Designing a minibinder against a MarR family regulator

The starting design is an 86-residue minibinder, set against a MarR family winged helix-turn-helix transcriptional regulator from Rhizobiaceae. All structures and binding effects here are computed, and none was measured in the lab.

Target sequence: MSTRPDPDALGFVLIDVARMLRSAFERRIATAGLGLTPGEARTLVRIATLEGSRQLEIAQQMGIEPMTLSTYLDRLQSLGFIERRADPADRRAKLIHTTPAAAEVIARIRVEQIELMRLVTDGIGEEDLSLMRARMKHLRANLSALEEGGGAPSLASQAIR

Starting binder: GKLFYPAGMSTPEEKKKAADEIIKRIREYRAQGMKLVTIGKQLAEDLKGSDKEFLSDVFDLAINKLAKERDRFSMEVVYMAAHLLN

Modelled complex:
């Protein structure tokens, strides 16, 4: 029995797969002729999933610095693919939206994602893929709970305890 | 023609049938010589007013089928229409 860490432990595998998927996606975008860098493409698709969100929320969801996101947003806005709208509830905040002009490029990016996942999941049956997705969502939910529990408790949460 | 899917449709059979109808419509438009962007806009118009929760599930089924068939063109049309209906 080896005393070395198992290289196929679930945690190592998850990190490796995530890194390799991102790298493979970036290579596909770099050669797809979309007129966008991989960072810009990831940002545009993320905005499409988060229509009407504030910039800081988008940066948090993507795990990138607010300044990095701002650079991507400036570029995407200059291309006509996004717009910043004032939040009716708070005029100091801007809500980020995609535009109809982005419809084709978003479609092309999403197809690249689907094609990549088809190649990556080759040899895995539909039942196993469905189960894997459910388990990965469960892990994500547990990780989210740890982050909430590890942060400073809200005043309401402290009062209830 | 219109492709109208009202609220209340929810069965797997209804979703599969709707996905097949959408795929067939895309291919018919392509056979007429229509280009990708024009088909995407036309499909969005054909589906206008349909139940959005039902369409979301139907689009997922259509994409899954088209990916297995390696029909990239039709997948781009479905995603474009989905964006335009948003």
């Amino acid at each position: 029995m080896s005393t070395r860490p198992d290289p196929d432990a679930l945690g190592f595998v998850l990190i490796d797969v995530a890194r390799m998927l991102r790298s493979a996606f970036e290579r596909r975008i770099a050669t797809a002729g979309l007129g966008l860098t991989p960072g810009e493409a990831r940002t545009l698709v993320r905005i499409a999933t988060l229509e009407g969100s504030r910039q800081l929320e988008i940066a948090q969801q993507m795990g990138i610095e607010p300044m990095t996101l701002s650079t991507y947003l400036d570029r995407l806005q200059s291309l006509g693919f996004i717009e910043r709208r004032a939040d009716p509830a708070d005029r100091r905040a801007k809500l980020i939206h995609t535009t109809p002009a982005a419809a084709e490029v978003i479609a092309r990016i999403r197809v690249e994602q689907i094609e990549l996942m088809r190649l990556v999941t080759d040899g895995i049956g539909e039942e196993d893929l469905s189960l894997m997705r459910a388990r990965m969502k469960h892990l994500r939910a547990n990780l989210s709970a740890l982050e909430e529990g590890g942060g400073a408790p809200s005043l309401a949460s402290q009062a209830i305890r | 023609g219109k492709l109208f899917y009202p609220a209340g449709m929810s069965t797997p059979e209804e979703k599969k049938k709707a996905a097949d109808e959408i795929i067939k419509r895309i291919r018919e438009y392509r056979a007429q010589g229509m280009k990708l962007v024009t088909i995407g806009k036309q499909l969005a118009e054909d589906l206008k007013g349909s139940d959005k929760e039902f369409l979301s599930d139907v689009f997922d089924l259509a994409i899954n089928k088209l990916a297995k068939e390696r029909d990239r063109f039709s997948m781009e049309v479905v995603y474009m229409a989905a964006h335009l209906l948003n």

The binder lays its fourth helix along the target helix that runs from Pro100 to Arg118, with further contacts from its second and third helices and a loop. That stretch of the target mixes nonpolar residues (Ala103, Ala107, Val111, Ile114) with arginines and glutamates. Each round mutates the binder, starting from the best design so far, and is compared with that design.

Round 1. What does leucine in place of Ala67 do? The alanine, on the third helix, only grazes target Ile114 and Arg118. Result: predicted affinity rises, and the mutation is kept. Leucine packs against both residues and target Glu115. Although binder Ile63 and Tyr79 lose touch with Ile114, the longer side chain probably fills space that alanine left empty.

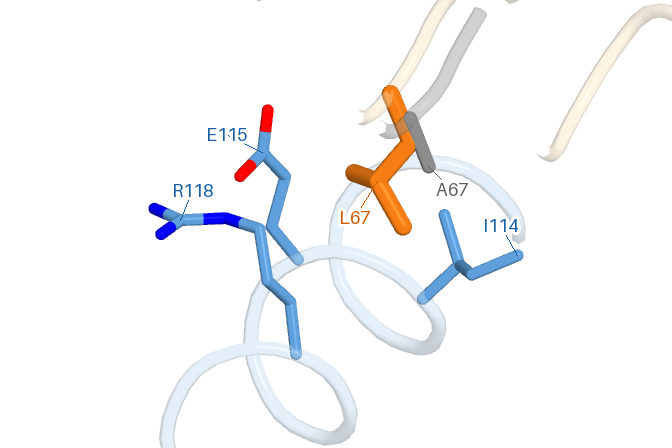
Leucine in place of Ala67 beside target Ile114, Glu115 and Arg118, with old side chains gray, new ones orange and target residues blue. Throughout, dashed lines are the polar contacts of just the one model drawn; some don't hold up in repeat predictions, and the text doesn't count them.

Round 2. How does glutamine fare in place of both Arg70 and Arg72? Arg70, in a loop, lies against the like-charged target Arg118. Arg72, on the fourth helix, sits near target Arg28, touches Val111 and forms a salt bridge with Glu112. Result: predicted affinity falls, so both arginines stay. Gln70 scarcely reaches Arg118, and Gln72 keeps only Val111. The lost bridge and packing may outweigh any relief from repulsion.

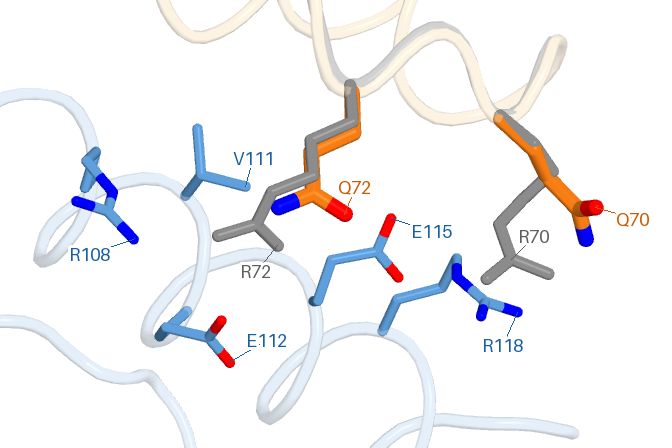
Glutamines in place of Arg70 and Arg72, with target Val111, Glu112 and Arg118.

Round 3. What about isoleucine in place of Glu76 and phenylalanine in place of Tyr79? On the fourth helix, Glu76 touches target Val111, while Tyr79 rests on Ala107, Arg110 and Val111. Result: the pair is computed to be favorable and is carried forward. Phe79 keeps those contacts, Ile76 adds target Arg108, and binder Arg72 gains a salt bridge to target Glu115. A more nonpolar surface plausibly suits Val111, though neither mutation is tested alone.

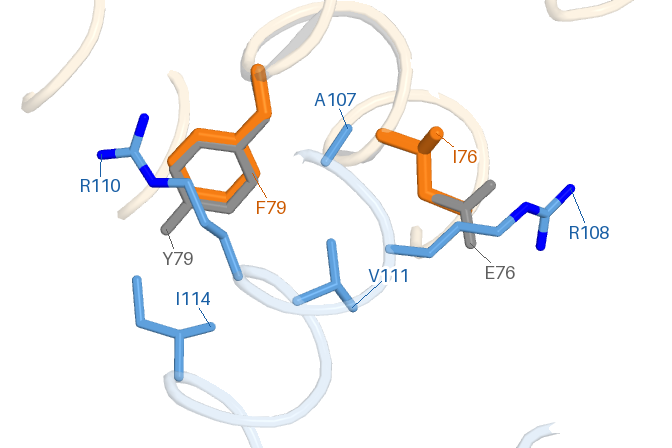
Isoleucine in place of Glu76 and phenylalanine in place of Tyr79, with target Ala107, Arg108, Arg110 and Val111.

Round 4. What happens with tyrosine in place of Phe79 and valine in place of His83? Phe79 covers target Ala107, Arg110 and Val111. His83, a turn along the helix, touches target Ala103 and hydrogen-bonds to the backbone of Thr99. Result: predicted affinity is essentially unchanged, and neither is adopted. Tyrosine matches phenylalanine's contacts, while valine trades the hydrogen bond for packing on target Ile106, perhaps an even exchange.

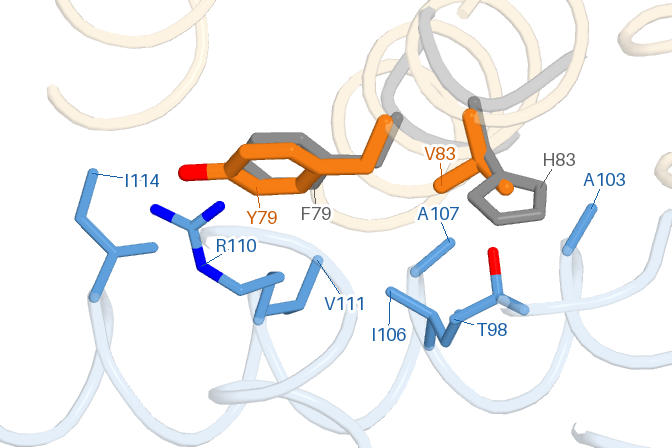
Tyrosine in place of Phe79 and valine in place of His83, with target Ala103, Ile106, Ala107 and Arg110.

Round 5. And tyrosine in place of Phe79 with alanine in place of Leu67? The ring lies on target Ala107, Arg110 and Val111, the leucine on Ile114, Glu115 and Arg118. Result: predicted affinity decreases, and the pair is dropped. Tyr79 adds target Ile114, but Ala67 hardly reaches its neighbors. Given round 1, losing leucine is the likelier cause.

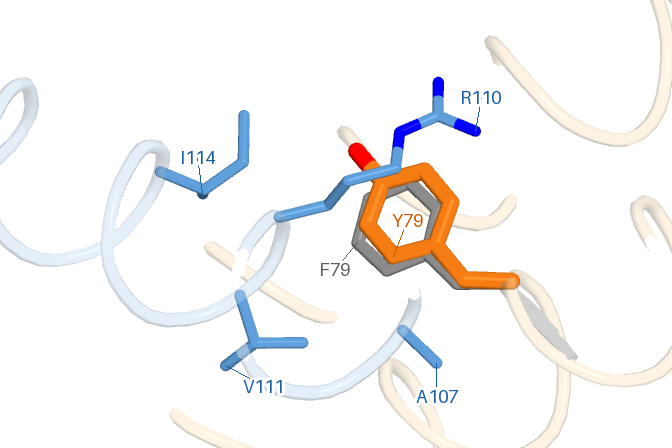
Tyrosine in place of Phe79, with target Ala107, Arg110, Val111 and Ile114.

Round 6. How do leucine in place of Arg70 and valine in place of Arg72 compare? Arg70 is near target Arg118, while Arg72 lies near Arg28, touches Val111 and pairs with Glu112 and Glu115. Result: predicted affinity falls sharply, and both are discarded. The new side chains make only glancing contact. Valine cannot form either salt bridge, which probably explains much of the loss.

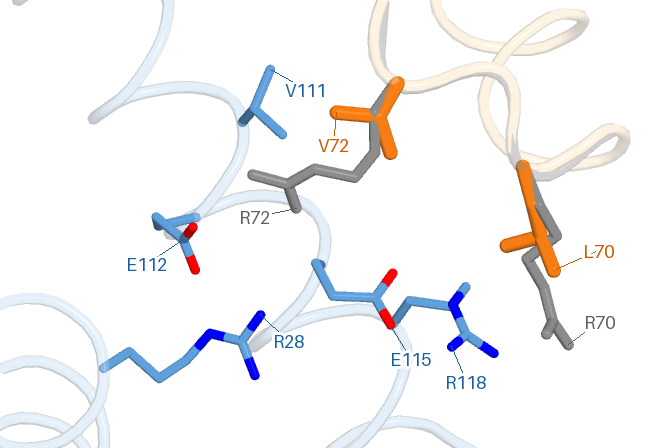
Leucine in place of Arg70 and valine in place of Arg72, with target Glu112, Glu115 and Arg118.

Round 7. What do methionine in place of Leu84 and tyrosine in place of Asn86 bring? Leu84 packs on target Pro100 and Ala103, and the terminal Asn86 brushes Glu51. Result: the pair is computed to be unfavorable and is set aside. Met84 just grazes Ala103, Tyr86 finds no stable partner, and binder His83 loses its hydrogen bond. This end of the helix seems to sit less snugly.

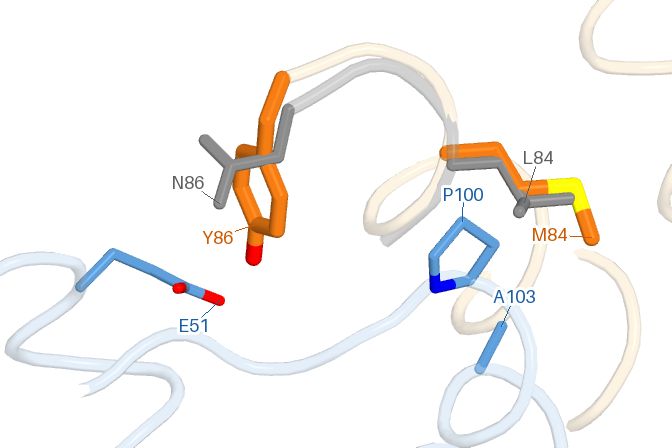
Methionine in place of Leu84 and tyrosine in place of Asn86, with target Glu51, Pro100 and Ala103.

Round 8. What follows from glutamine in place of Arg72 and aspartate in place of Ile76? Arg72 pairs with target Glu112 and Glu115, and Ile76 packs on Arg108 and Val111. Result: predicted affinity decreases steeply, and neither is kept. No reliable pose emerges, so there are no new contacts to read. Removing the bridging charge while putting an acid beside Val111 could be responsible.

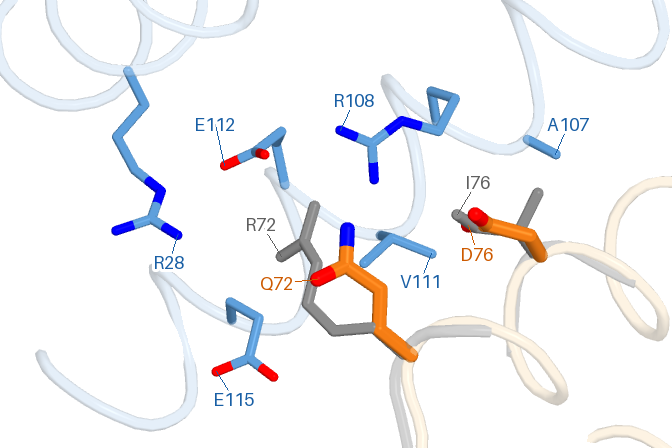
Glutamine in place of Arg72 and aspartate in place of Ile76, with target Arg108, Val111, Glu112 and Glu115.

Round 9. What about tyrosine in place of both Arg72 and Ile76? These flank target Val111, the arginine also reaching Glu112 and Glu115 and the isoleucine Arg108. Result: the pair is computed to be strongly unfavorable and is dropped. Tyr76 keeps isoleucine's partners, and Tyr72 hydrogen-bonds to Glu115, probably a poor substitute for the salt bridges.

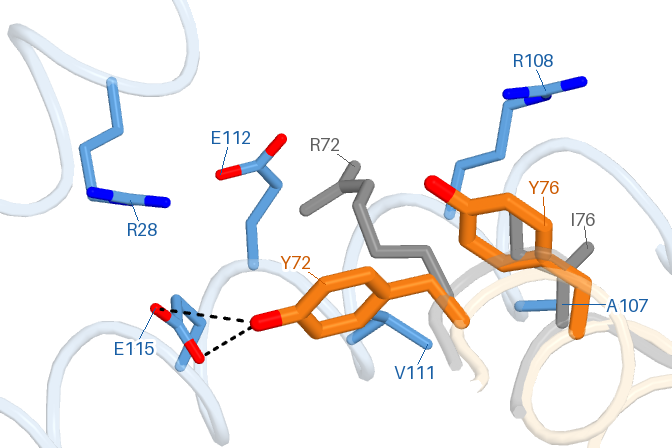
Tyrosines in place of Arg72 and Ile76, with target Arg108, Val111, Glu112 and Glu115.

Round 10. How do glutamate in place of Phe79 and phenylalanine in place of His83 fare? Phe79 rests on target Ala107, Arg110 and Val111, and His83 meets Ala103 and the Thr99 backbone. Result: predicted affinity increases, making this the best design so far. Glu79 forms a salt bridge with Arg110 and packs on Ala107 and Ile114, while Phe83 covers Thr98, Ala103 and Ile106. Binder Ile63 and Met75 also reach target Ile114. Charge pairing and broader packing may both contribute.

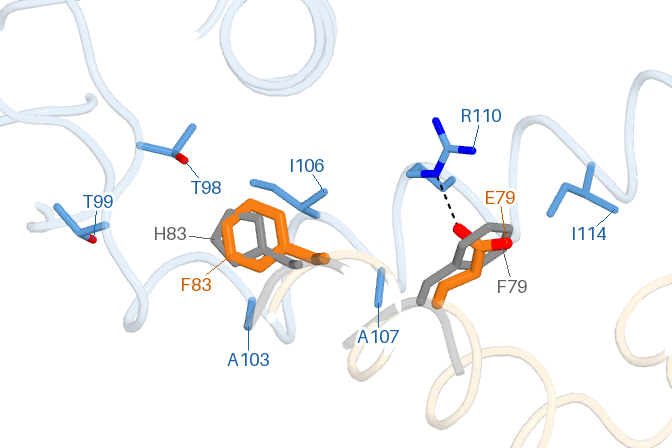
Glutamate in place of Phe79 and phenylalanine in place of His83, with target Thr98, Ala103, Ile106 and Arg110.

Round 11. What happens with aspartate in place of Leu67 and histidine in place of Arg72? Leu67 packs on target Ile114 and Arg118, and Arg72 bridges to Glu112 and Glu115. Result: predicted affinity falls a long way, and both are rejected. The pose is too uncertain to interpret. Plausibly, aspartate suits Ile114 poorly, and the mostly neutral histidine cannot replace arginine's charge.

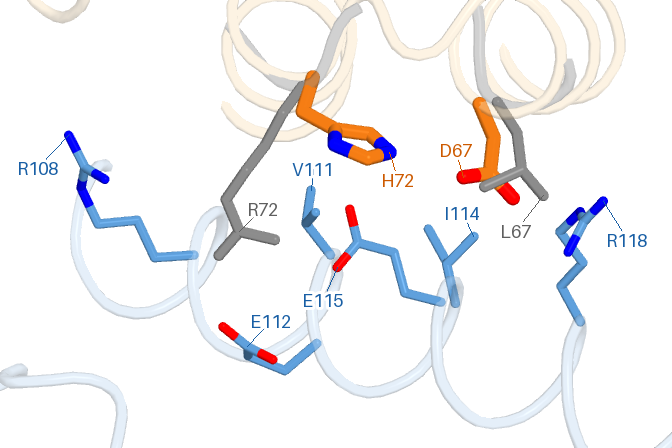
Aspartate in place of Leu67 and histidine in place of Arg72, overlaid on the earlier design's pose, with target Glu112, Ile114, Glu115 and Arg118.

Round 12. What do isoleucine in place of Val37 and glutamine in place of Arg72 do? Val37, on the second helix, touches target Glu104, while Arg72 pairs with Glu112 and Glu115. Result: predicted affinity decreases, so neither stays. Ile37 makes little contact. Gln72 touches target Val111 and hydrogen-bonds to Glu115, but the missing salt bridges are again a likely cost.

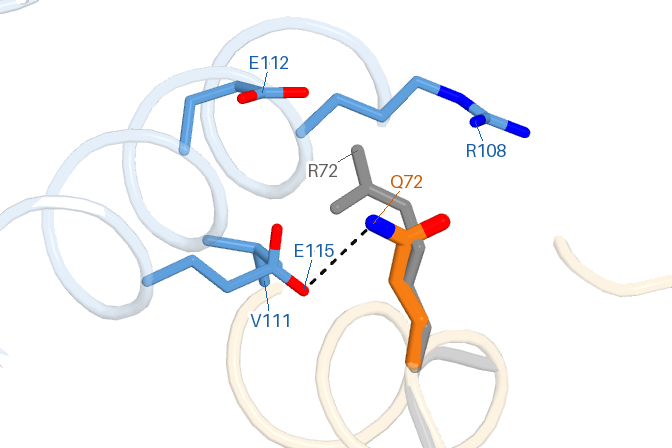
Glutamine in place of Arg72, with target Val111, Glu112 and Glu115.

Round 13. How does lysine in place of Arg72 compare? The arginine lies on target Val111, near Arg28, and bridges to Glu112 and Glu115. Result: predicted affinity holds about level, and arginine is retained. Lysine preserves all these interactions, suggesting that a positive charge on a long side chain is what counts.

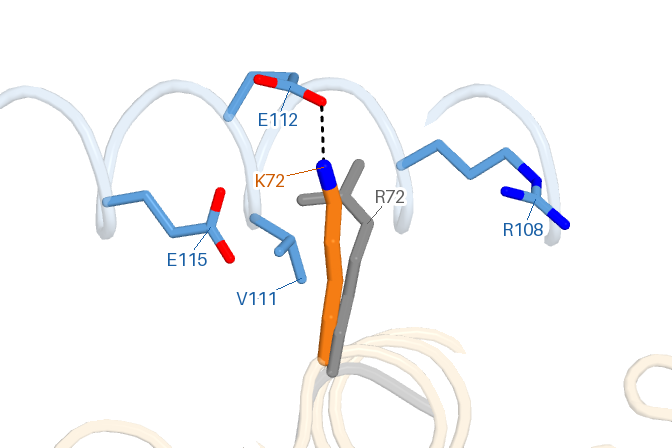
Lysine in place of Arg72, with target Val111, Glu112 and Glu115.

Round 14. What about methionine in place of Ile76 and isoleucine in place of Phe83? Ile76 touches target Arg108 and Val111, and Phe83 covers Thr98, Ala103 and Ile106. Result: the pair is computed to be highly unfavorable and is discarded. Met76 keeps the same partners, and Ile83 exchanges Thr98 for Ala107. Losing the broad ring may matter, but the contacts do not explain so large a drop.

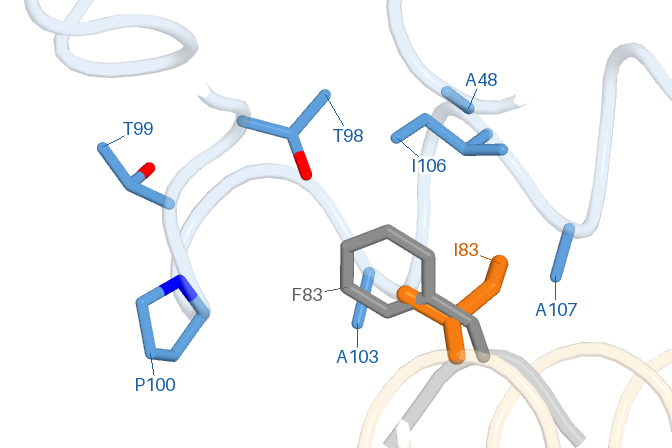
Isoleucine in place of Phe83, with target Thr98, Ala103, Ile106 and Ala107.

Round 15. What comes of proline in place of Val37 and tyrosine in place of Ile76? Val37 rests on target Glu104, and Ile76 on Arg108 and Val111. Result: predicted affinity falls, and the pair is left behind. Pro37 only skims Glu104, and although Tyr76 keeps its partners, binder Arg72 leaves Val111. Proline may disturb its helix, or the ring may crowd the arginine.

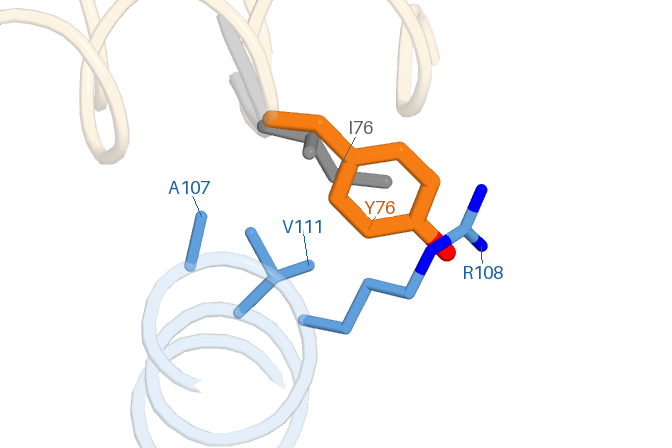
Tyrosine in place of Ile76, with target Ala107, Arg108 and Val111.

Round 16. How do arginine in place of Leu67 and leucine in place of Ile76 fare? Leu67 contacts target Ile114 and Arg118, and Ile76 contacts Arg108 and Val111. Result: predicted affinity decreases greatly, and neither is adopted. Leu76 adds target Ala107, but Arg67 gives up Ile114 and puts a positive charge beside Arg118, making it the likelier culprit.

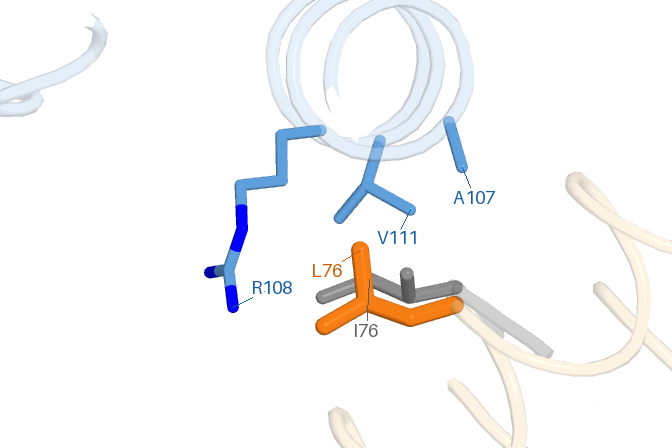
Leucine in place of Ile76, with target Ala107, Arg108 and Val111.

Round 17. What does histidine in place of Phe83 do? The phenylalanine lies across target Thr98, Ala103 and Ile106. Result: the mutation is computed to be unfavorable, so phenylalanine stays. Histidine hydrogen-bonds to Thr98 and keeps Ala103 but loses Ile106. The larger nonpolar ring appears to be worth more here than the hydrogen bond.

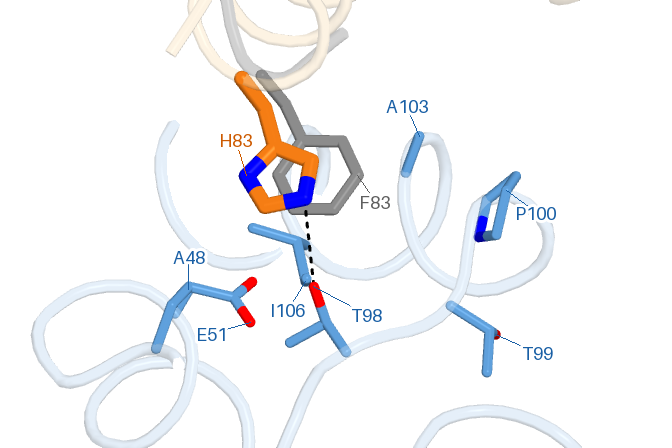
Histidine in place of Phe83, with target Thr98, Ala103 and Ile106.

The best design overall is the one from round 10, carrying Leu67, Ile76, Glu79 and Phe83. Its predicted affinity is far above that of the start, and its interface is modelled with confidence.

Final binder: GKLFYPAGMSTPEEKKKAADEIIKRIREYRAQGMKLVTIGKQLAEDLKGSDKEFLSDVFDLAINKLLKERDRFSMIVVEMAAFLLN

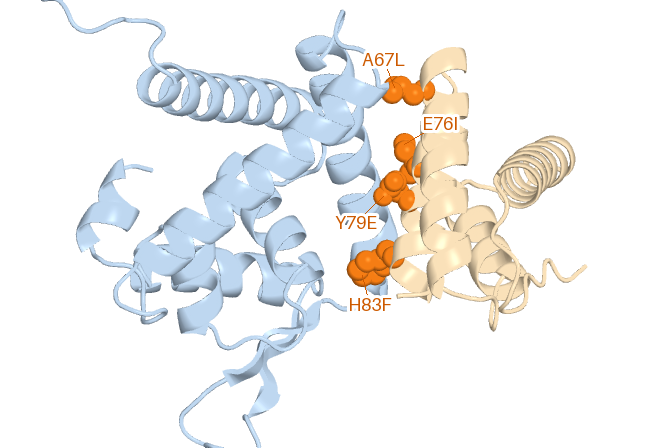
The whole final complex, with the target pale blue, the binder pale orange and side chains that differ from the start as orange spheres.

The predictions favor a binder that covers the nonpolar face of this target helix and pairs with the charges along it. On the binder, that means leucine at 67 against target Ile114 and Arg118, and phenylalanine at 83 over Thr98, Ala103 and Ile106, both supported by single mutations. Position 72 favors arginine or lysine, reaching target Glu112 and Glu115 despite the nearby Arg28. Isoleucine at 76 against target Val111 and glutamate at 79 against Arg110 also fit, though each arrived alongside another mutation. Binder Leu36, Val37, Ile63, Met75, Met80 and Leu84 supply the surrounding packing.

The predictions argue against removing the positive charge at 72, making 67 small or charged, or shrinking the ring at 83. Every replacement of Ile76 also lowered predicted affinity, but always with a second mutation, so that preference is less certain.